# Shaping a minibinder against shikimate kinase

This site on an actinomycete shikimate kinase mixes oily side chains with arginines and acidic residues. A binder has to cover the greasy patches without stranding the neighbouring charges away from water or a partner.

Target sequence: MSVALPIVLVGLPGAGKSKVGRLLAGHLGVPHVDTDDLIVEREGRAISDIFTTDGESAFRLMETEAVADALSRRAVVSLGGGAAATDAVRDLLVGHTVVYIDAPHDELVRRTASKTHRPLLATDPDGTLRRLRSEREPHYRAVATLTVPTGPGPAEDVATAILTHLEQL

Starting 70-residue minibinder: QFNPYSVDFSFEEKREAIFLYYIYRKNKKAGIEDYEPLEILQKKLSERYGQPLSEKDVEKVIKAFIAEFI

Co-folded model of the target and the binder:
């Protein structure tokens, strides 16, 4: 029994996309690809510098291209938190396995507060995460073929739950 | 001292601020002496924060806003 690849992970900051993604990729014997990292690698500069020098429209084009590249691979793919808000990205995801990692609000606040060098989230994580969820969650649900809730338990439980669900397809 | 996170902005306000800062940076790189976009940003952000903001303070705010869009 096998699962279809790529497997795409979406979710808010602190949801555990990268950790769950690495665990899932390890179980499947495939690479883990993070689309924000792929953009940085391809461009040779930080995303904030891309925004301030080339603008958001240019970044979204680079992001769409990075997503298309990642989708061509046999990999577990973690999307940047804002990627699914772009129409072109959602169009690319049609027909792919997309897992929304749905972490409870309080868990997101706890996880992001412990990362002291995320300045926007460190000062008002509660308000920021409520806004991000309100703005982004409809897009995650629109593209997701599977939603997996998370809790305070280990990320391995989430990775196992994903595998169990996908093997039943 | 200056805390860029002490004031809440809407998603649209953040996107508009990021775009205006990009226009300033684009013009500056091209050698165009047009400071109006930065002056607009400084005025708007200074009013919202209740204190004068330097260009460094504006940049700090803009980079914090960008993090939300990634």
């Amino acid at each position: 029994m096998s699962v279809a690849l790529p497997i795409v992970l979406v979710g808010l900051p602190g949801a555990g996309k990268s950790k769950v993604g690495r665990l899932l990729a390890g179980h499947l014997g495939v690479p883990h690809v993070d689309t924000d990292d792929l953009i940085v690698e391809r461009e040779g500069r930080a995303i904030s510098d891309i925004f301030t020098t080339d603008g958001e429209s240019a970044f979204r084009l680079m992001e769409t291209e990075a997503v298309a590249d990642a989708l061509s691979r046999r990999a577990v793919v973690s999307l940047g938190g804002g990627a699914a808000a772009t129409d072109a990205v959602r169009d690319l995801l049609v027909g792919h396995t997309v897992v929304y990692i749905d972490a409870p609000h309080d868990e997101l606040v706890r996880r992001t507060a412990s990362k002291t060098h995320r300045p926007l989230l460190a000062t008002d994580p509660d308000g920021t995460l409520r806004r991000l969820r309100s703005e982004r969650e409809p897009h995650y649900r629109a593209v997701a073929t599977l939603t997996v809730p998370t809790g305070p338990g280990p990320a391995e439980d989430v990775a196992t739950a994903i595998l169990t669900h996908l093997e039943q397809l | 001292q200056f805390n860029p996170y002490s004031v809440d902005f809407s998603f649209e306000e953040k996107r508009e601020a990021i775009f205006l800062y990009y226009i300033y940076r684009k013009n500056k790189k091209a050698g165009i002496e047009d400071y109006e976009p930065l002056e607009i940003l400084q005025k708007k952000l200074s009013e919202r924060y209740g204190q004068p903001l330097s260009e460094k303070d504006v940049e700090k705010v803009i980079k914090a806003f960008i993090a939300e869009f990634i």

All structures and outcomes here are computed predictions, not measurements. Each mutant is built on the best design so far, the current lead, and compared with it. Changed residues are the binder's; the partners they touch are the target's.

## Asparagine in place of Phe11, leucine of Arg15, valine of Phe69

Phe11 rests on target Glu135, Arg15 pairs with Glu56, and Phe69 meets Phe51 and Arg60. Predicted affinity is lower. The mutant cannot be placed reliably, so contacts offer no explanation.

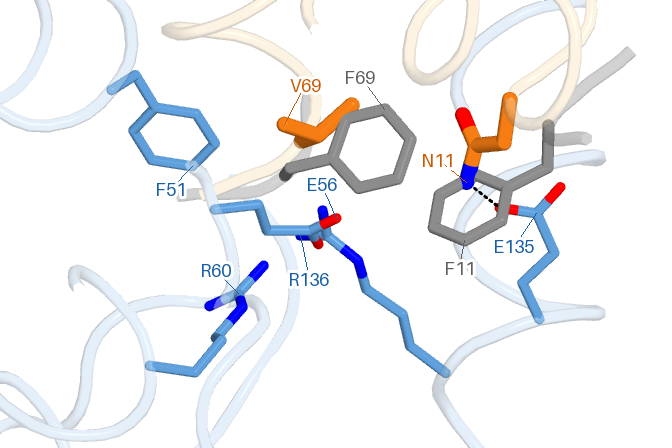
Changes to Val69 and Asn11 (old side chains gray, new orange) near target Phe51 and Glu135 (blue). Here and below, any dashes link polar atoms that lie close in one sampled model; the text goes by what most predictions agree on, which may be fewer bonds.

## Serine in place of Asp8, methionine of Lys14, serine of Ile70

Asp8 forms a salt bridge with target Arg131, Lys14 sits near that same positive charge, and Ile70 touches Ile47 and Gly82. This mutant outperforms in silico and becomes the current lead. Met14 lies against Leu120, Ser70 meets Phe59, and binder Phe9 gains a backbone hydrogen bond to Arg131. Relieving charge repulsion may outweigh the lost bridge.

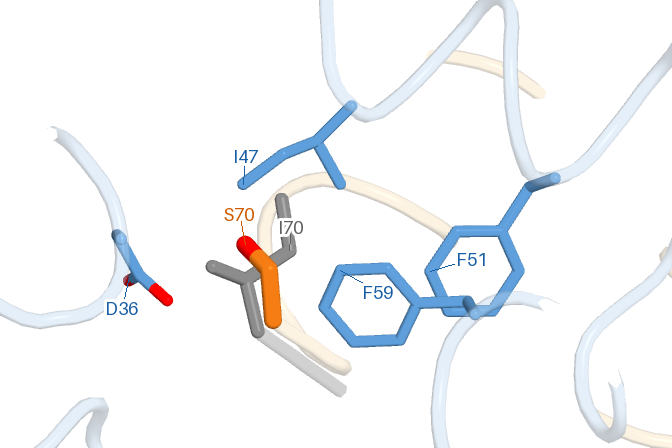
Serine replacing Ile70, near target Ile47 and Phe59.

## Tyrosine in place of Met14, asparagine of Arg15, valine of Ser70

The outgoing residues contact target Leu120, Glu56 and Phe59, respectively. The predicted loss is large, with no trustworthy pose to explain it.

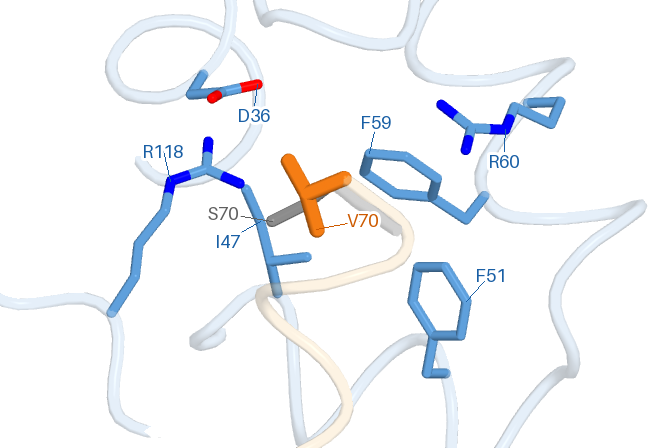
Valine replacing Ser70, near target Phe51 and Phe59.

## Valine in place of Met14, asparagine of Arg15, arginine of Ser70

The same contacts with Leu120, Glu56 and Phe59 are at stake. The mutant underperforms in silico. Arg70 bridges to Asp36, but Asn15 has no steady partner, Val14 only grazes Leu120, and binder Phe69 loses its contacts, probably too high a price.

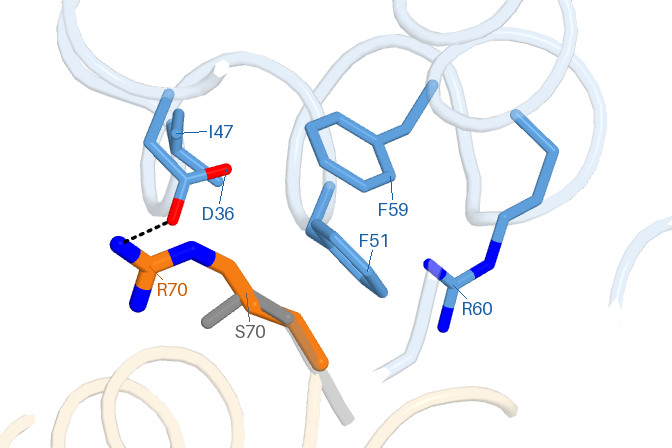
Arginine replacing Ser70, near target Asp36 and Phe59.

## Proline in place of Ile66, lysine of Glu68, asparagine of Ser70

Ile66 covers target Ser48 and Phe51, Glu68 meets Leu120 and Arg136, and Ser70 touches Phe59. Predicted affinity is far lower. No reliable pose emerges; proline, lacking a backbone NH, may disrupt the binder's third helix.

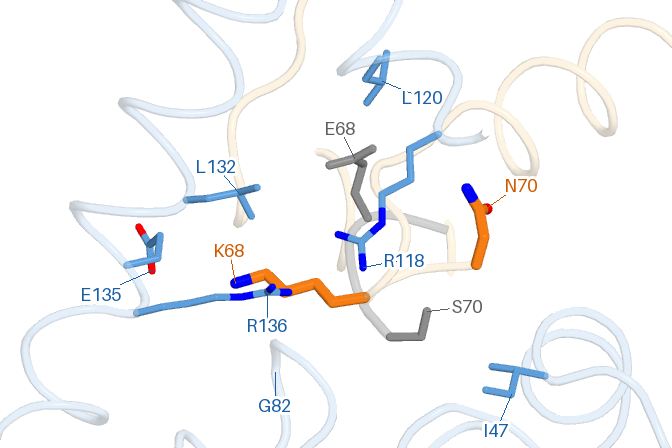
Changes to Lys68 and Asn70, overlaid on the earlier pose, near target Leu120 and Arg136.

## Leucine in place of Phe11, histidine of Tyr22

Phe11 contacts target Arg131, Leu132 and Glu135, while Tyr22 spans Thr53 to Gly55. The pair is inferior by the score. His22 hydrogen-bonds to Thr52's backbone, perhaps too little to offset packing lost at Arg131 and Thr53.

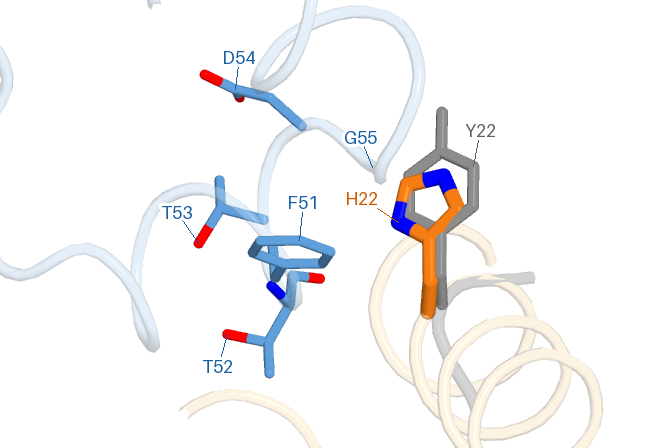
Histidine replacing Tyr22, beside target Thr52 to Gly55.

## Glutamate in place of Asp57, leucine of Phe69

Asp57 has no steady partner; Phe69 leans on target Phe51 and Glu56 and bonds to Arg60 through its backbone. A predicted gain makes this the current lead. Leu69 keeps only the backbone bond and Glu57 stays unengaged, so contacts do not explain the gain.

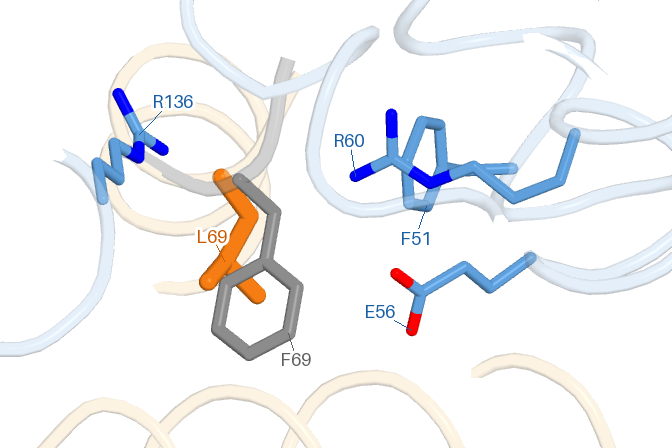
Leucine replacing Phe69, near target Phe51 and Arg60.

## Aspartate in place of Glu68, phenylalanine of Leu69

Glu68 touches target Leu120 and Arg136, and Leu69 bonds to Arg60. The changes are predicted to impair binding. Asp68 adds a salt bridge to Arg118 and Phe69 regains its packing, leaving the loss unexplained.

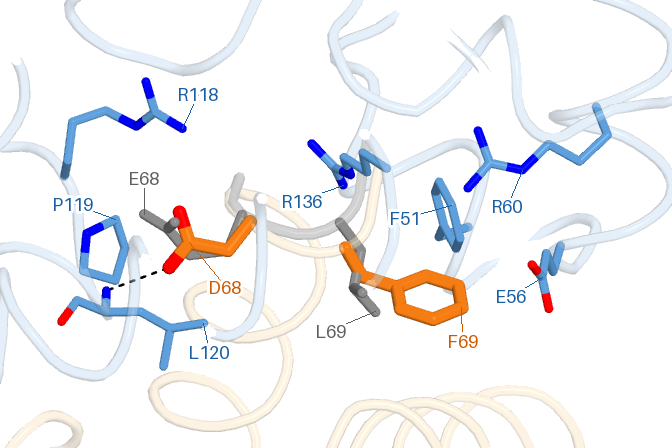
Changes to Asp68 and Phe69, near target Arg118 and Phe51.

## Serine in place of Ala64, phenylalanine of Leu69

Ala64 makes no lasting contact, while Leu69's backbone holds target Arg60. Predicted affinity is lower, although Ser64 reaches Pro119 and Phe69 covers Phe51 and Glu56. The repeated pattern suggests that leucine suits position 69 better.

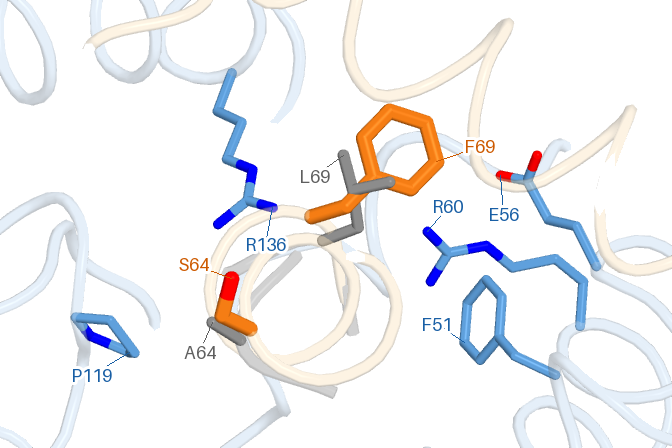
Changes to Ser64 and Phe69, near target Pro119 and Phe51.

## Leucine in place of Ser8, tryptophan of Phe11, aspartate of Glu68

Ser8 brushes target Arg131; Phe11 covers Leu132, Glu135 and Arg136; Glu68 meets Leu120 and Arg136. This mutant underperforms in silico. Leu8 adds little and Asp68 keeps the same partners, but Trp11 trades Glu135 and Arg136 for Arg131, possibly a poorer fit.

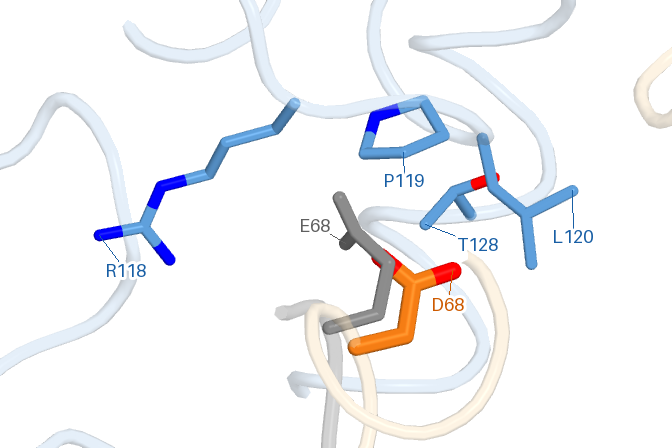
Aspartate replacing Glu68, near target Arg118 and Leu120.

## Glutamine in place of Phe11, threonine of Lys29

Phe11 sits against target Leu132, Glu135 and Arg136, and Lys29 skims Thr53. The result is a predicted loss. Thr29 is unengaged, and Gln11 hydrogen-bonds to Glu135 but leaves Leu132, suggesting that hydrophobic cover matters more.

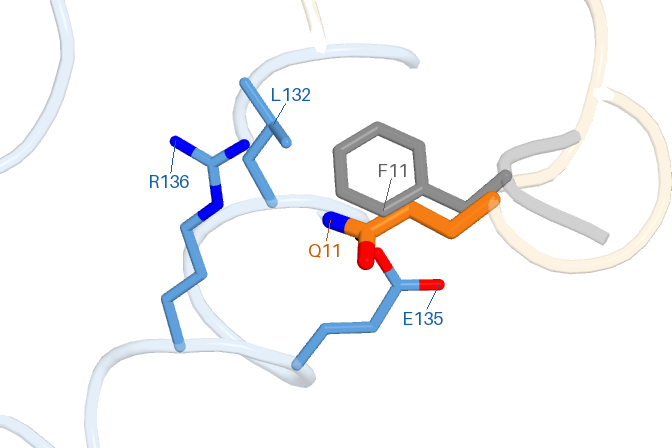
Glutamine replacing Phe11, near target Leu132 and Glu135.

## Arginine in place of both Ser8 and Phe11

Ser8 scarcely reaches target Arg131, while Phe11 covers the Leu132 patch. The mutant is far inferior by the score. Arg8 pairs with Asp124 but approaches Arg131, and Arg11 leaves Leu132 and nears Arg60. Repulsion probably compounds the lost packing.

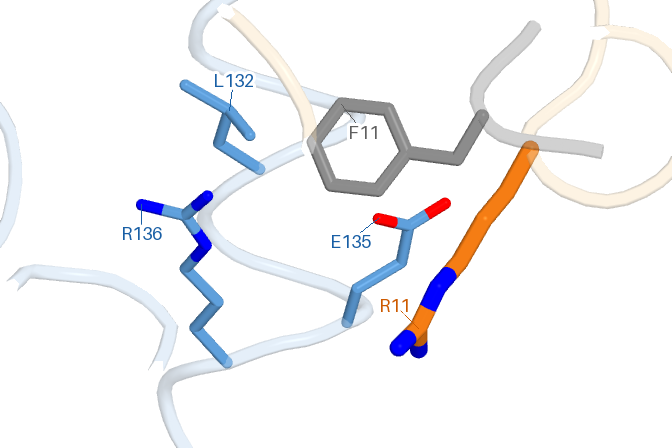
Arginine replacing Phe11, near target Leu132 and Glu135.

## Leucine in place of both Phe11 and Glu68

Phe11 touches target Leu132, Glu135 and Arg136; Glu68 meets Leu120 and Arg136. Predicted affinity is higher, and this becomes the current lead. The binder shifts: Leu11 contacts Arg131, Leu132 and Glu135, Leu68 meets Thr128 and Leu132, and binder Arg15 swaps Glu56 for Glu135. Two leucines converging on Leu132 plausibly bury it better.

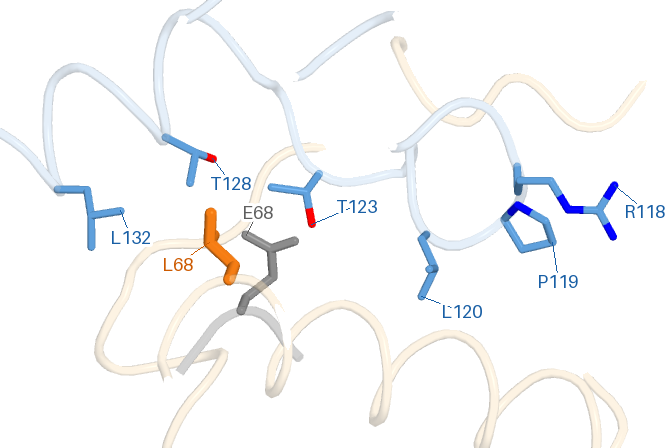
Leucine replacing Glu68, near target Thr128 and Leu132.

## Valine in place of Arg15, glycine of Ala64

Arg15 bridges to target Glu135, and Ala64 rests on Leu120. A predicted loss follows. Val15 finds no partner and Gly64 only brushes Leu121; the missing contacts or a floppier helix could be responsible.

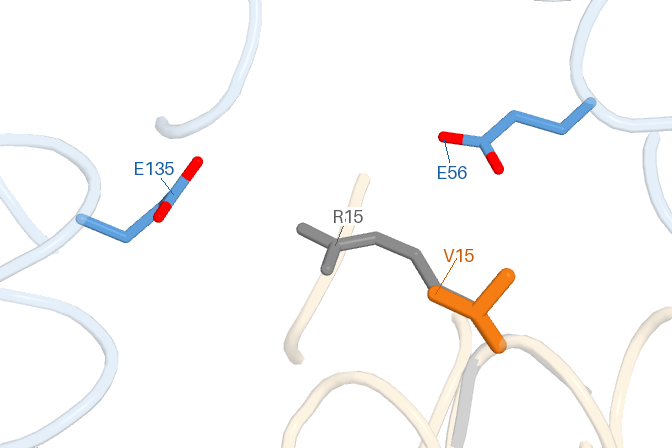
Valine replacing Arg15, near target Glu56 and Glu135.

## Asparagine in place of Tyr5, aspartate of Ser10

Tyr5 lies on target Pro125, and Ser10 grazes Arg131. Predicted affinity is essentially unchanged, so the current lead stays. Asn5 makes only glancing contacts, perhaps offset by Asp10 settling against Arg131.

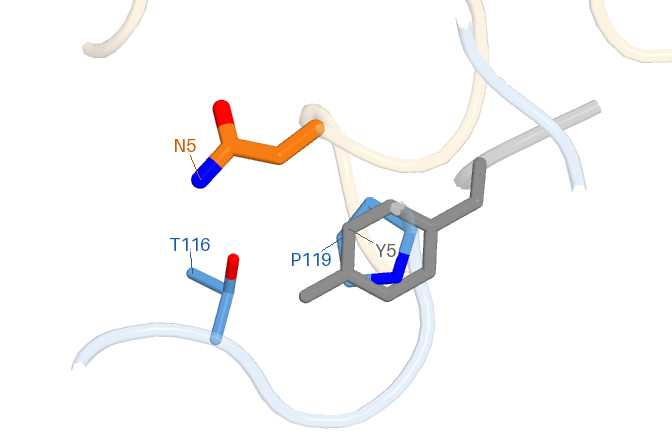
Asparagine replacing Tyr5, with the old binder overlaid on the new pose, near target Thr116 and Pro119.

## Histidine in place of Tyr22, glutamate of Leu68

Tyr22 spans target Thr52 to Gly55, and Leu68 covers Thr128 and Leu132. The mutant underperforms badly in silico. The pose moves, Glu68 returns to Leu120 and Arg136, and His22 bonds to Thr52 but loses Thr53. Breaking up the leucine cluster likely contributes.

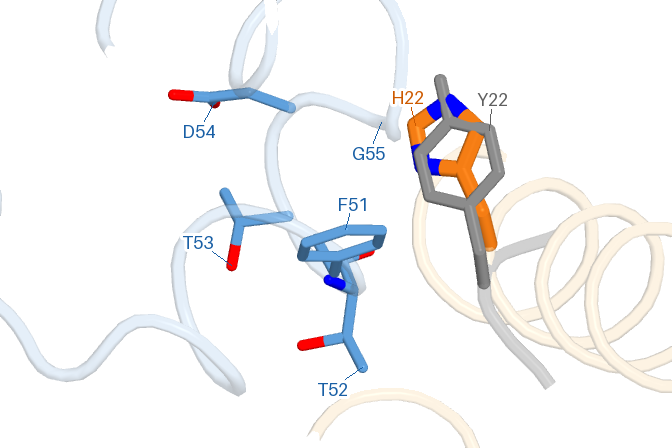
Histidine replacing Tyr22, beside target Thr52 to Gly55.

## Asparagine in place of Tyr21, threonine of Ser70

Tyr21 leans on target Thr52; Ser70 meets Phe51, Phe59 and Arg60. The pair is predicted to impair binding. Thr70 reaches Ile47 and Gly82 in a shifted pose, Asn21 hardly touches Thr52, and binder Arg25 loses its hydrogen bond there. A looser hold on Thr52 may be the cost.

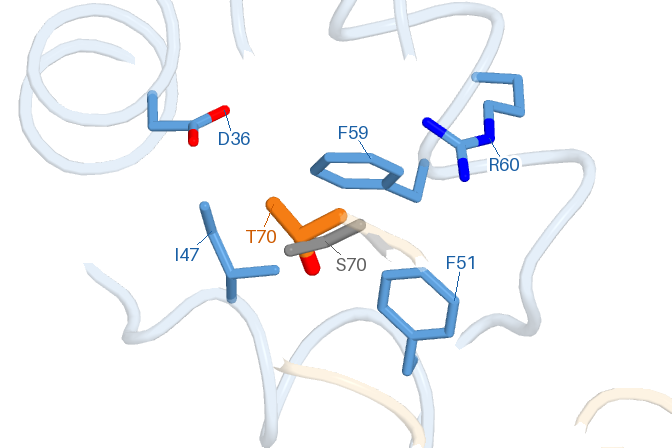
Threonine replacing Ser70, near target Ile47 and Phe59.

## Isoleucine in place of both Phe2 and Ser70

Phe2 has no steady partner, while Ser70 touches target Phe51, Phe59 and Arg60. Predicted affinity is lower. Ile2 stays unengaged; Ile70 adds Ile47 and backbone bonds to Gly81 and Gly82 but drops Arg60. These contacts give no clear explanation.

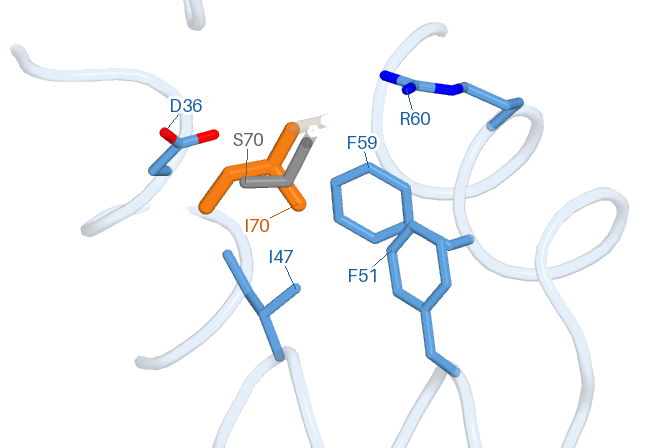
Isoleucine replacing Ser70, near target Ile47 and Arg60.

## Methionine in place of Leu11, alanine of Phe65

Leu11 contacts target Arg131, Leu132 and Glu135; Phe65 has no lasting target contact. This mutant is inferior by the score. The binder shifts, Met11 misses Arg131, and binder Arg15 returns to Glu56. Ala65, still off the interface, may support the binder's fold less well.

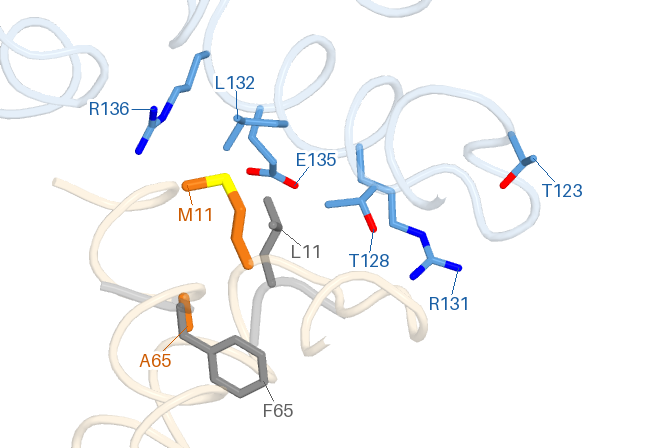
Changes to Met11 and Ala65, with target Arg131, Leu132 and Glu135.

## What this target wants

The overall best design carries Ser8, Leu11, Met14, Glu57, Leu68, Leu69 and Ser70. It far outperforms the start in silico, with a confidently modelled interface.

Final sequence: QFNPYSVSFSLEEMREAIFLYYIYRKNKKAGIEDYEPLEILQKKLSERYGQPLSEKEVEKVIKAFIALLS

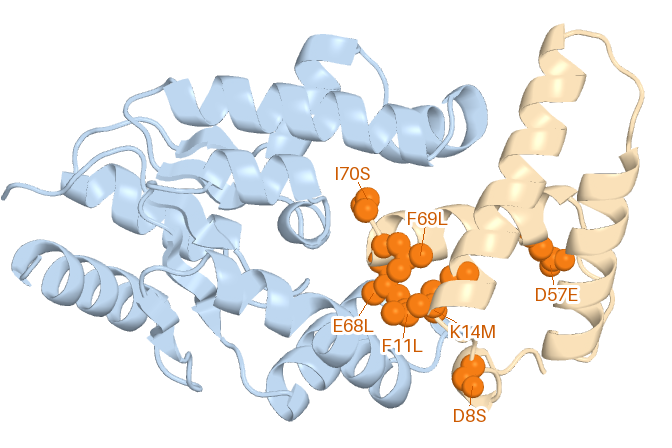
The final complex, with the target pale blue, the binder pale orange and changed side chains as orange spheres.

Every mutant combines changes, so preferences at single positions are inferences. The predictions favor leucines at binder positions 11 and 68 around target Leu132, arginine at 15 for a salt bridge, and tyrosines at 21 and 22 along target Thr52 to Gly55. At the binder's tail, they favor Ile66 against Phe51, followed by leucine at 69 and a small serine at 70, both offering backbone hydrogen bonds to Arg60.

They disfavor positive charge at 8 or 14 beside target Arg131, polar or oversized residues at 11, larger residues at 70, and proline or glycine in the third helix. Extra contacts alone are a poor guide, since several mutants add them and still have lower predicted affinity.